Fitting a nanobody to a DUF7689 domain

This site on a DUF7689 domain-containing protein from a Dehalococcoidia bacterium poses a problem of mixed chemistry. Tryptophans and other nonpolar side chains lie among glutamates, arginines and exposed loop backbone, so a binder must cover oily surface without leaving polar groups short of partners. All structures and binding outcomes described here were predicted by computation, and none was measured.

The target sequence was: MPPPPEEELEIVFPGLSGVSWEVASPQDTTYNCVAFAIGEVDRWWWPLALPASGGYWPQDSPRAETLEAFRATLQGRGFMPVEDEALVEGVSKLALFARSARVVHVAVQREDGRWASKLGTQWDIVHPLRALEGEEYGSVAAILARPTR

The starting nanobody was: QVQLQESGGGLVQPGGSLRLSCAASGLTSLMDLNGWFRQAPGKEREFVAMILTGNGITDYADSVKGRFTISRDNGKNTVYLQMDSLKPEDTAVYYCAAGRTLSMSHRSPTRYASWGQGTQVTVSS

Modelled complex:
Amino acid sequence: MPPPPEEELEIVFPGLSGVSWEVASPQDTTYNCVAFAIGEVDRWWWPLALPASGGYWPQDSPRAETLEAFRATLQGRGFMPVEDEALVEGVSKLALFARSARVVHVAVQREDGRWASKLGTQWDIVHPLRALEGEEYGSVAAILARPTR
Amino acid sequence: QVQLQESGGGLVQPGGSLRLSCAASGLTSLMDLNGWFRQAPGKEREFVAMILTGNGITDYADSVKGRFTISRDNGKNTVYLQMDSLKPEDTAVYYCAAGRTLSMSHRSPTRYASWGQGTQVTVSS
Repeated sequence: MPPPPEEELEIVFPGLSGVSWEVASPQDTTYNCVAFAIGEVDRWWWPLALPASGGYWPQDSPRAETLEAFRATLQGRGFMPVEDEALVEGVSKLALFARSARVVHVAVQREDGRWASKLGTQWDIVHPLRALEGEEYGSVAAILARPTR
Repeated sequence: QVQLQESGGGLVQPGGSLRLSCAASGLTSLMDLNGWFRQAPGKEREFVAMILTGNGITDYADSVKGRFTISRDNGKNTVYLQMDSLKPEDTAVYYCAAGRTLSMSHRSPTRYASWGQGTQVTVSS
């Protein structure tokens, strides 16, 4: 099957229409948005994963899709809540997207101030942060930050 | 243009087995999430099982874990639900669904863009 056209992604994410965005990787089924956001490309992170399912979630982390559970889990990787998404030199930021009180996506800020997202089993894309808000991902509900290494 | 067609439902005795099939056509490359849901009269549609066809990750509702197995024939675009050790409370209309794996919330029916017509499963003496 051919890769999906950019047109299909703009239907799923209407905020991508008319803004600069790009596909930044091949398709890859081995990692998802959470793994990608923390620099991993070999695991599928999700809170409801069980060992037999093939997914991953840290053993001592809450197994829920809530903002509180994601904050606690990502705090174990050094991320702390901050007020805004502004680019700050020496700081790595994540954005948590929530829909119906559940976290559905995590994006990571690039050094140029644009954001990168792994779209499930598909590609990484580079985009303006709020271009992904809508029916599929809800809205940005939290920004987390840690020092860049 | 996405079409999903369930088959394999029917009447079976408690303890019996059925295998449901879902033939899919018109799926886009974004649509590699497949699921089974069920709805008993007067109840909301509930999650049964899902598979991510790209990496083989599966998940099951607690009520069916160990008894039901979801699988896919990659060459035929067909998803299966093998149902063993059936109980009267498994009686429901079973729906095949297809969606995109762009998010992590896969148990919610709102994550699935396309649905089949449903097939009745009745477990009764």

Numbering runs sequentially along each chain and follows no antibody scheme. At the start, all three of the nanobody's binding loops, or CDRs, reached the site. CDR1 lay against target E8, L9 and T121 to W123, while CDR2 met target T29, W44, S53 and G54. CDR3 covered a broad patch that included target V12, F13, W46, E136 and Y137. Each variant was made from, and compared with, the best design up to that point, called the parent.

The first variant changed R to M at position 100 in CDR3, and predicted affinity fell sharply. The arginine had rested against target V12 and formed a salt bridge with target E136. Methionine is also long but carries no charge, which may explain the loss. The variant could not be placed reliably on the target, so its new contacts were unknown.

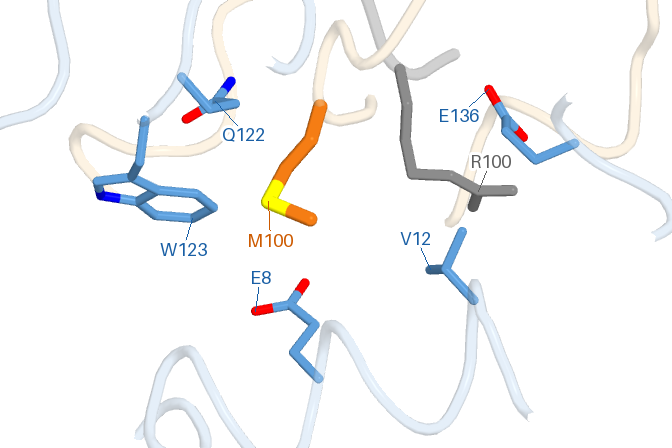
R to M at position 100 near target E8, V12 and E136, with the old side chain gray, the new one orange and target residues blue. Throughout, dashed lines are the polar contacts of just the one model drawn; some don't hold up in repeat predictions, and the text doesn't count them.

Combining R to V at position 100 with M to L at position 104 gave a far poorer predicted binder. Valine could not form the arginine's salt bridge, and a branched leucine replaced the flexible methionine that had touched target W46. No trustworthy complex emerged, and the two effects could not be separated.

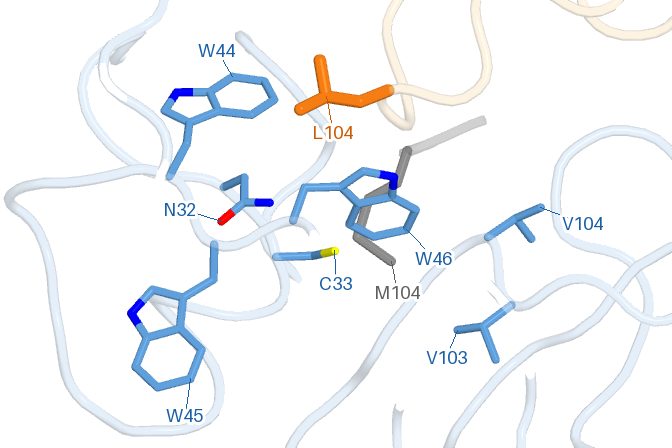
M to L at position 104, with target C33, W44, W46 and V104.

With R to G at position 100, predicted affinity dropped steeply. Glycine offers neither a side chain for target V12 nor a charge for target E136, and it may also have loosened the loop. The binding geometry remained uncertain.

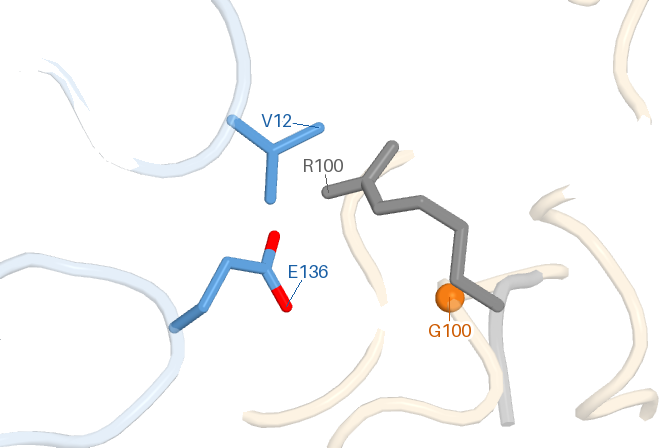
R to G at position 100, with target V12 and E136.

Changing L to K at position 30 in CDR1 made a much poorer predicted binder. The leucine had nestled among target E8, L9, Q122 and W123. A lysine might seem suited to the glutamate, but burying its charge beside leucine and tryptophan was probably costly. There was no dependable structure against which to check this.

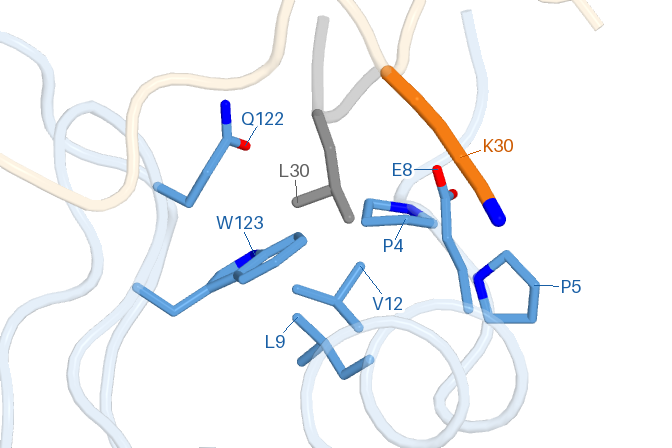
L to K at position 30, with the variant overlaid on the parent's pose near target E8, L9, Q122 and W123.

The next variant changed R to K at position 100, and predicted affinity rose. Lysine kept the contact with target V12 but gave up the salt bridge to target E136. Elsewhere, binder M50 met target W46, and binder T58 and Y60 engaged target L50, although CDR1 lost some contact with target E8 and L9. Since every neutral replacement had fared badly, positive charge here seemed to matter more than that particular bridge. This variant became the parent.

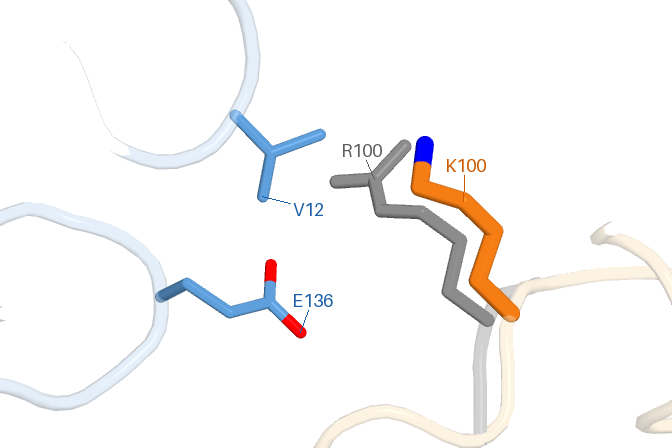
R to K at position 100, with target V12 and E136.

Four changes came together: T to Q at position 58, L to V at position 102, S to M at position 103 and R to V at position 107. Predicted affinity fell greatly. In the parent, binder T58 had hydrogen bonded to target L50 and S53, while the three CDR3 residues had covered target V12, L48, V104, L119, E136 and Y137. With two loops altered and no reliable placement, no single change could be blamed.

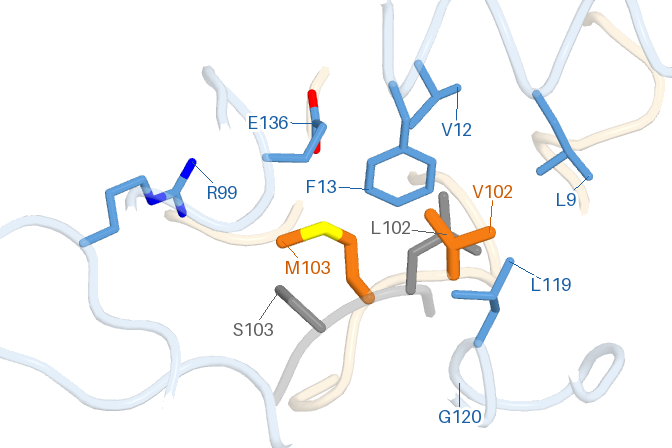
L to V at position 102 and S to M at position 103, with target V12, F13, L119 and E136.

Pairing I to S at position 57 with R to D at position 111 produced a poorer predicted binder. The aspartate traded a salt bridge to target E136 for bridges to target R99 and R102, relieving a like-charge encounter with R99. The serine, however, lay against target L50 and P51 instead of the isoleucine's partners, W44, W46 and G54, and binder T58 lost backbone hydrogen bonds. The losses in CDR2 may have outweighed the improved charge pairing.

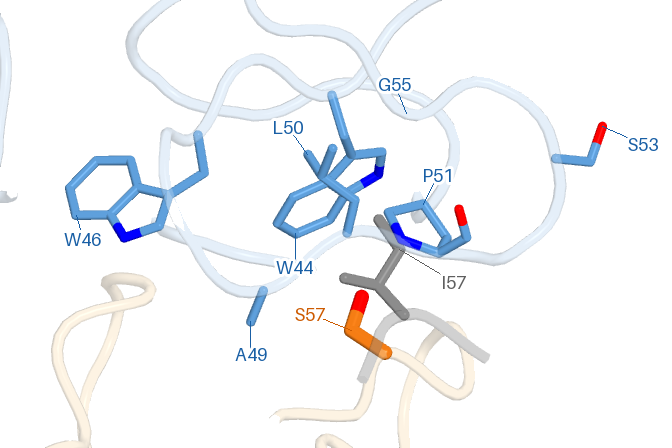
I to S at position 57, with target W44, W46, L50 and P51.

L to K at position 30 was then tried on the parent carrying K100, and predicted affinity fell a long way. Where leucine had touched target E8, Q122 and W123, lysine found no lasting partner. New contacts elsewhere, including a salt bridge from binder K100 to target E8, evidently did not compensate.

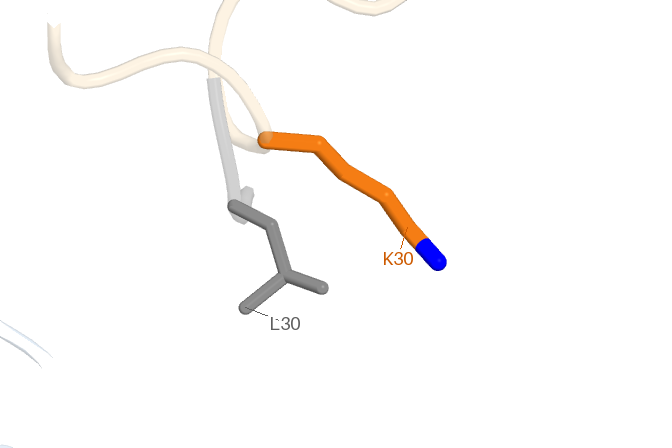
L to K at position 30, with the parent overlaid on the new pose and no target residue near enough to draw.

A variant with L to I at position 52 and S to I at position 103 was a better predicted binder. Position 52 stayed against target W44, while position 103 moved from target V104 and Y137 to E136. Isoleucine branches close to the backbone and may have steadied the loops, but the contacts, a few of which disappeared elsewhere, did not explain the gain. Both changes passed into the new parent.

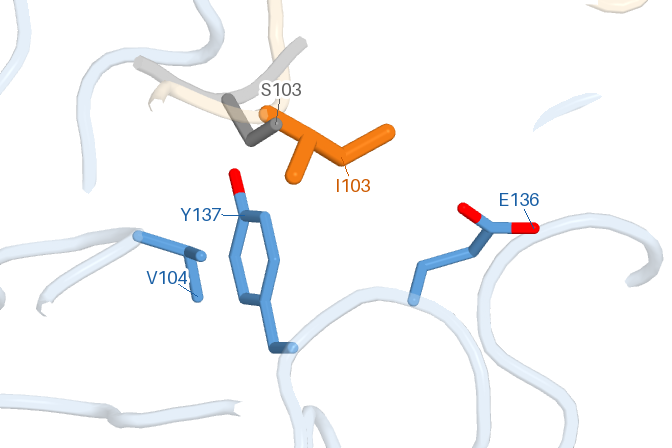
S to I at position 103, with target V104, E136 and Y137.

When L to K at position 30 accompanied L to F at position 102, predicted affinity dropped sharply. The lysine left the leucine's patch for target Q27. At position 102, leucine had touched target F13 and L119, whereas phenylalanine reached target L9, V12, F13 and Q122. The binder shifted, and its T58 lost backbone bonds to target L50 and S53, suggesting that local gains came at a cost across the interface.

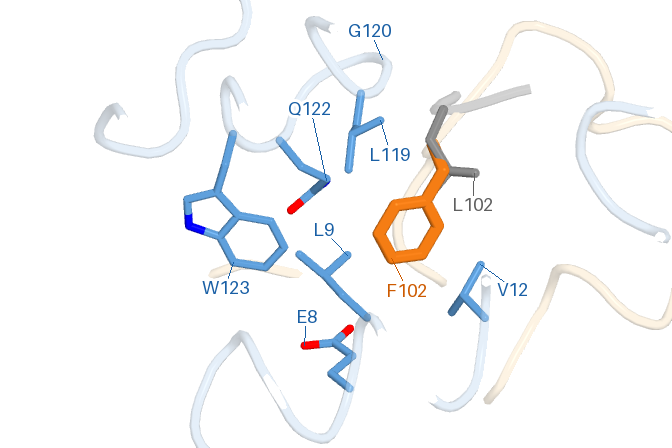
L to F at position 102, with target L9, V12, L119 and Q122.

L to F at position 102 together with I to A at position 103 yielded a far poorer predicted binder. The ring again reached target L9, V12, F13 and Q122, while alanine lost the contact with target E136 and only grazed target G120. The binder moved, pulling its L30 off target E8 and Q122 and breaking the bond from its N55 to target T29. In this setting, the larger ring seemed to fit only by displacing other loops.

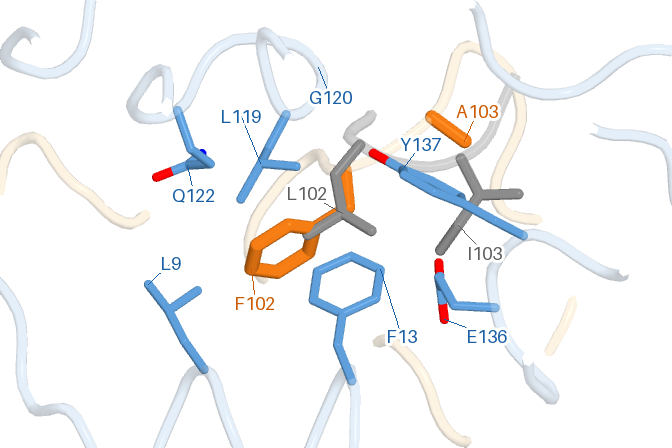
L to F at position 102 and I to A at position 103, with target L9, F13, G120 and Y137.

Another variant combined S to H at position 29, I to V at position 52, I to T at position 57 and T to K at position 101. Predicted affinity fell steeply. Binder S29 had only skimmed the target, but both isoleucines had leaned on target W44, and binder T101 had hydrogen bonded to target T121. Less cover for the tryptophan or crowding by the lysine could have been responsible, though no credible pose was available to tell.

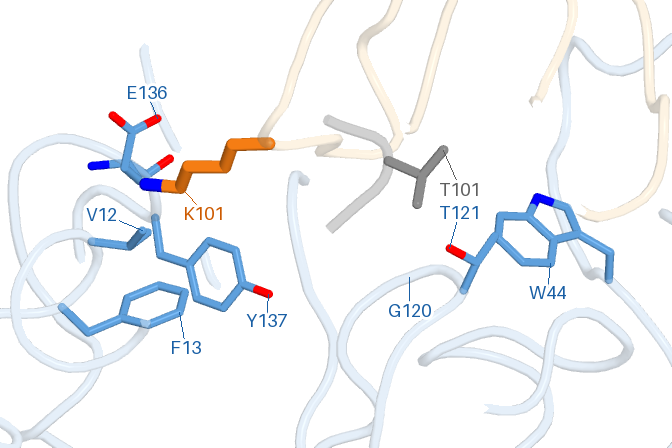
T to K at position 101, with the variant overlaid on the parent's pose near target W44, G120 and T121.

Changing M to A at position 104 lowered predicted affinity. Methionine had spanned target W46 and V104, whereas alanine reached only W46. Because this change came alone, it suggested that the long nonpolar side chain filled useful space.

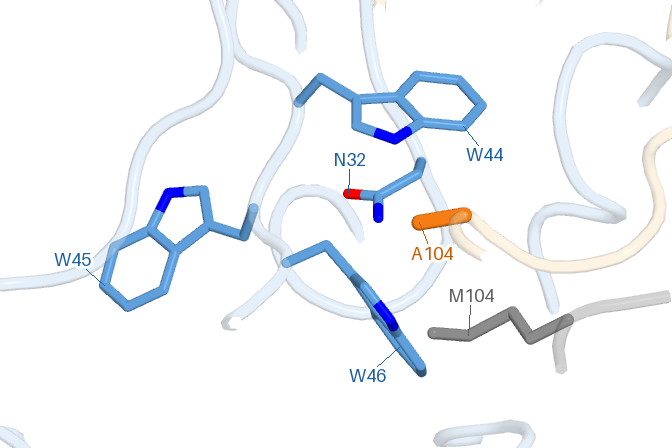
M to A at position 104, with the parent overlaid on the new pose near target N32, W44 and W46.

I to W at position 103 made the nanobody a much poorer predicted binder. Tryptophan kept the contact with target E136 and added target V104 and Y137, but CDR2 lost contacts with target W44, L50 and G54. The bulky ring probably propped that loop away from its partners.

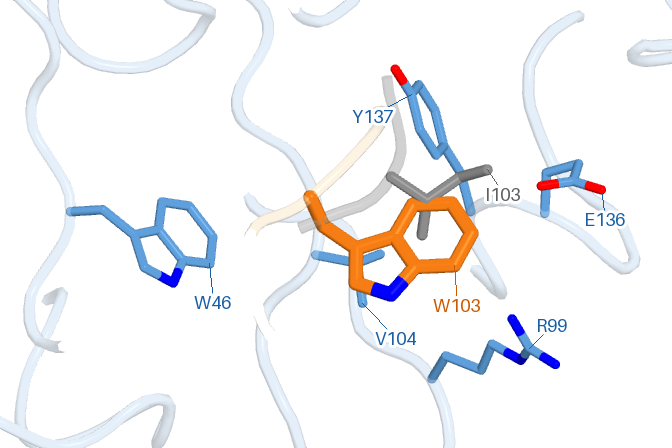
I to W at position 103, with target V104, E136 and Y137.

The next variant combined L to F at position 102, I to A at position 103, H to Y at position 106 and T to D at position 110. Predicted affinity rose. Phenylalanine kept the leucine's partners, target F13 and L119, and added L9, V12, Q122, E136 and Y137. Alanine touched target V104 and Y137 as well as E136. Tyrosine lay against target W44, where histidine had merely brushed target E65, and aspartate turned a glancing contact with target R99 into a salt bridge.

The changes at 102 and 103 had fared badly as a pair on this same parent, so one or both of those at 106 and 110 made the difference, perhaps by holding CDR3 where the ring could fit. All four were carried forward.

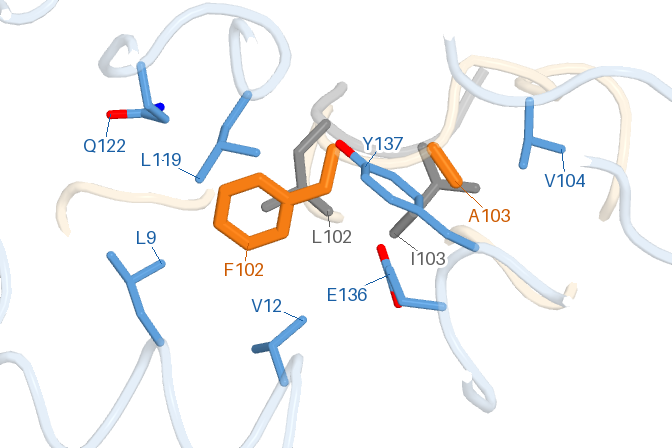
L to F at position 102 and I to A at position 103, with target L9, V12, V104, L119 and Y137.

With I to G at position 57, T to F at position 58, T to L at position 101 and R to Y at position 111, predicted affinity fell greatly. Positions 57 and 58 lost their packing against target W44 and their bonds to target L50 and S53, retaining only faint contacts. Leucine reached target W44, and tyrosine hydrogen bonded to target R99 but gave up the salt bridge to target E136. The binder shifted, plausibly because CDR2 had lost its hold.

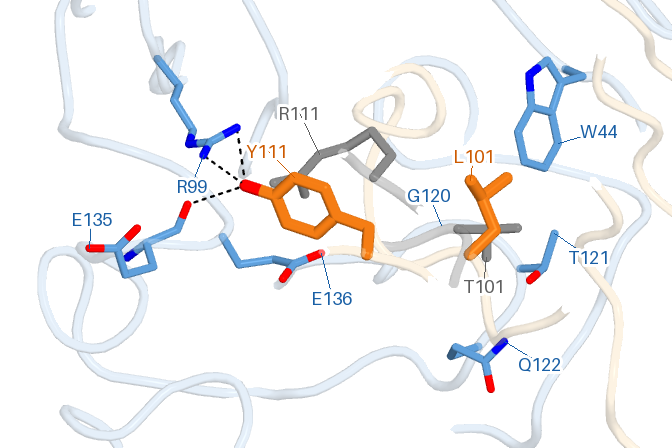
T to L at position 101 and R to Y at position 111, with target W44, R99, T121 and E136.

N to T at position 55 and I to V at position 57 together gave a far poorer predicted binder. Threonine still touched target T29 but lacked the hydrogen bond to its backbone. Valine only grazed target S53, where isoleucine had covered target W44, A49 and G54, and binder T58 and Y60 let go of target L50. Even modest shortening appeared to unseat CDR2.

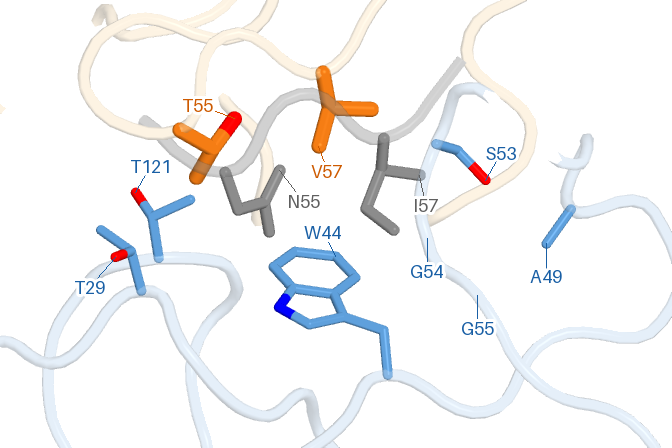
N to T at position 55 and I to V at position 57, with target T29, W44, A49 and S53.

The best design overall carried I52, K100, F102, A103, Y106 and D110. It was a far better predicted binder than the starting nanobody, with a confidently modelled interface.

Its sequence was: QVQLQESGGGLVQPGGSLRLSCAASGLTSLMDLNGWFRQAPGKEREFVAMIITGNGITDYADSVKGRFTISRDNGKNTVYLQMDSLKPEDTAVYYCAAGKTFAMSYRSPDRYASWGQGTQVTVSS

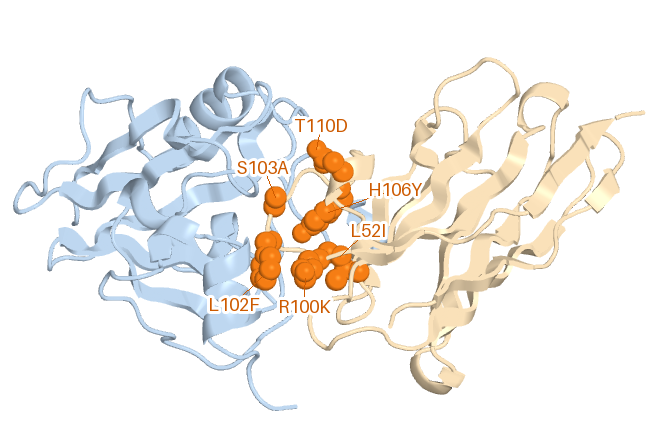
The final complex, with the target pale blue, the binder pale orange and side chains that differ from the start as orange spheres.

Against this target, the predictions favored a nonpolar center in CDR3 flanked by matching charges. Binder F102 filled the patch around target V12, F13 and L119 with a small A103 beside it, but that pair was favored only in the company of binder Y106 on target W44 and binder D110 opposite target R99. Position 104 preferred a long nonpolar side chain near target W46 and V104. Position 100 preferred a positive charge, best supplied by lysine, which ended up paired with target E8.

Around that center, the predictions favored keeping binder L30 against target W123, binder D32 and T101 bonded to target T121, and binder I52 and I57 on target W44, with binder N55 and T58 hydrogen bonding to the target's loops. They disfavored lysine at 30, the neutral residues tried at 100, tryptophan at 103 and every combination that shortened residue 57. Extra contacts at one position were generally a poor trade when they pulled another loop off the target.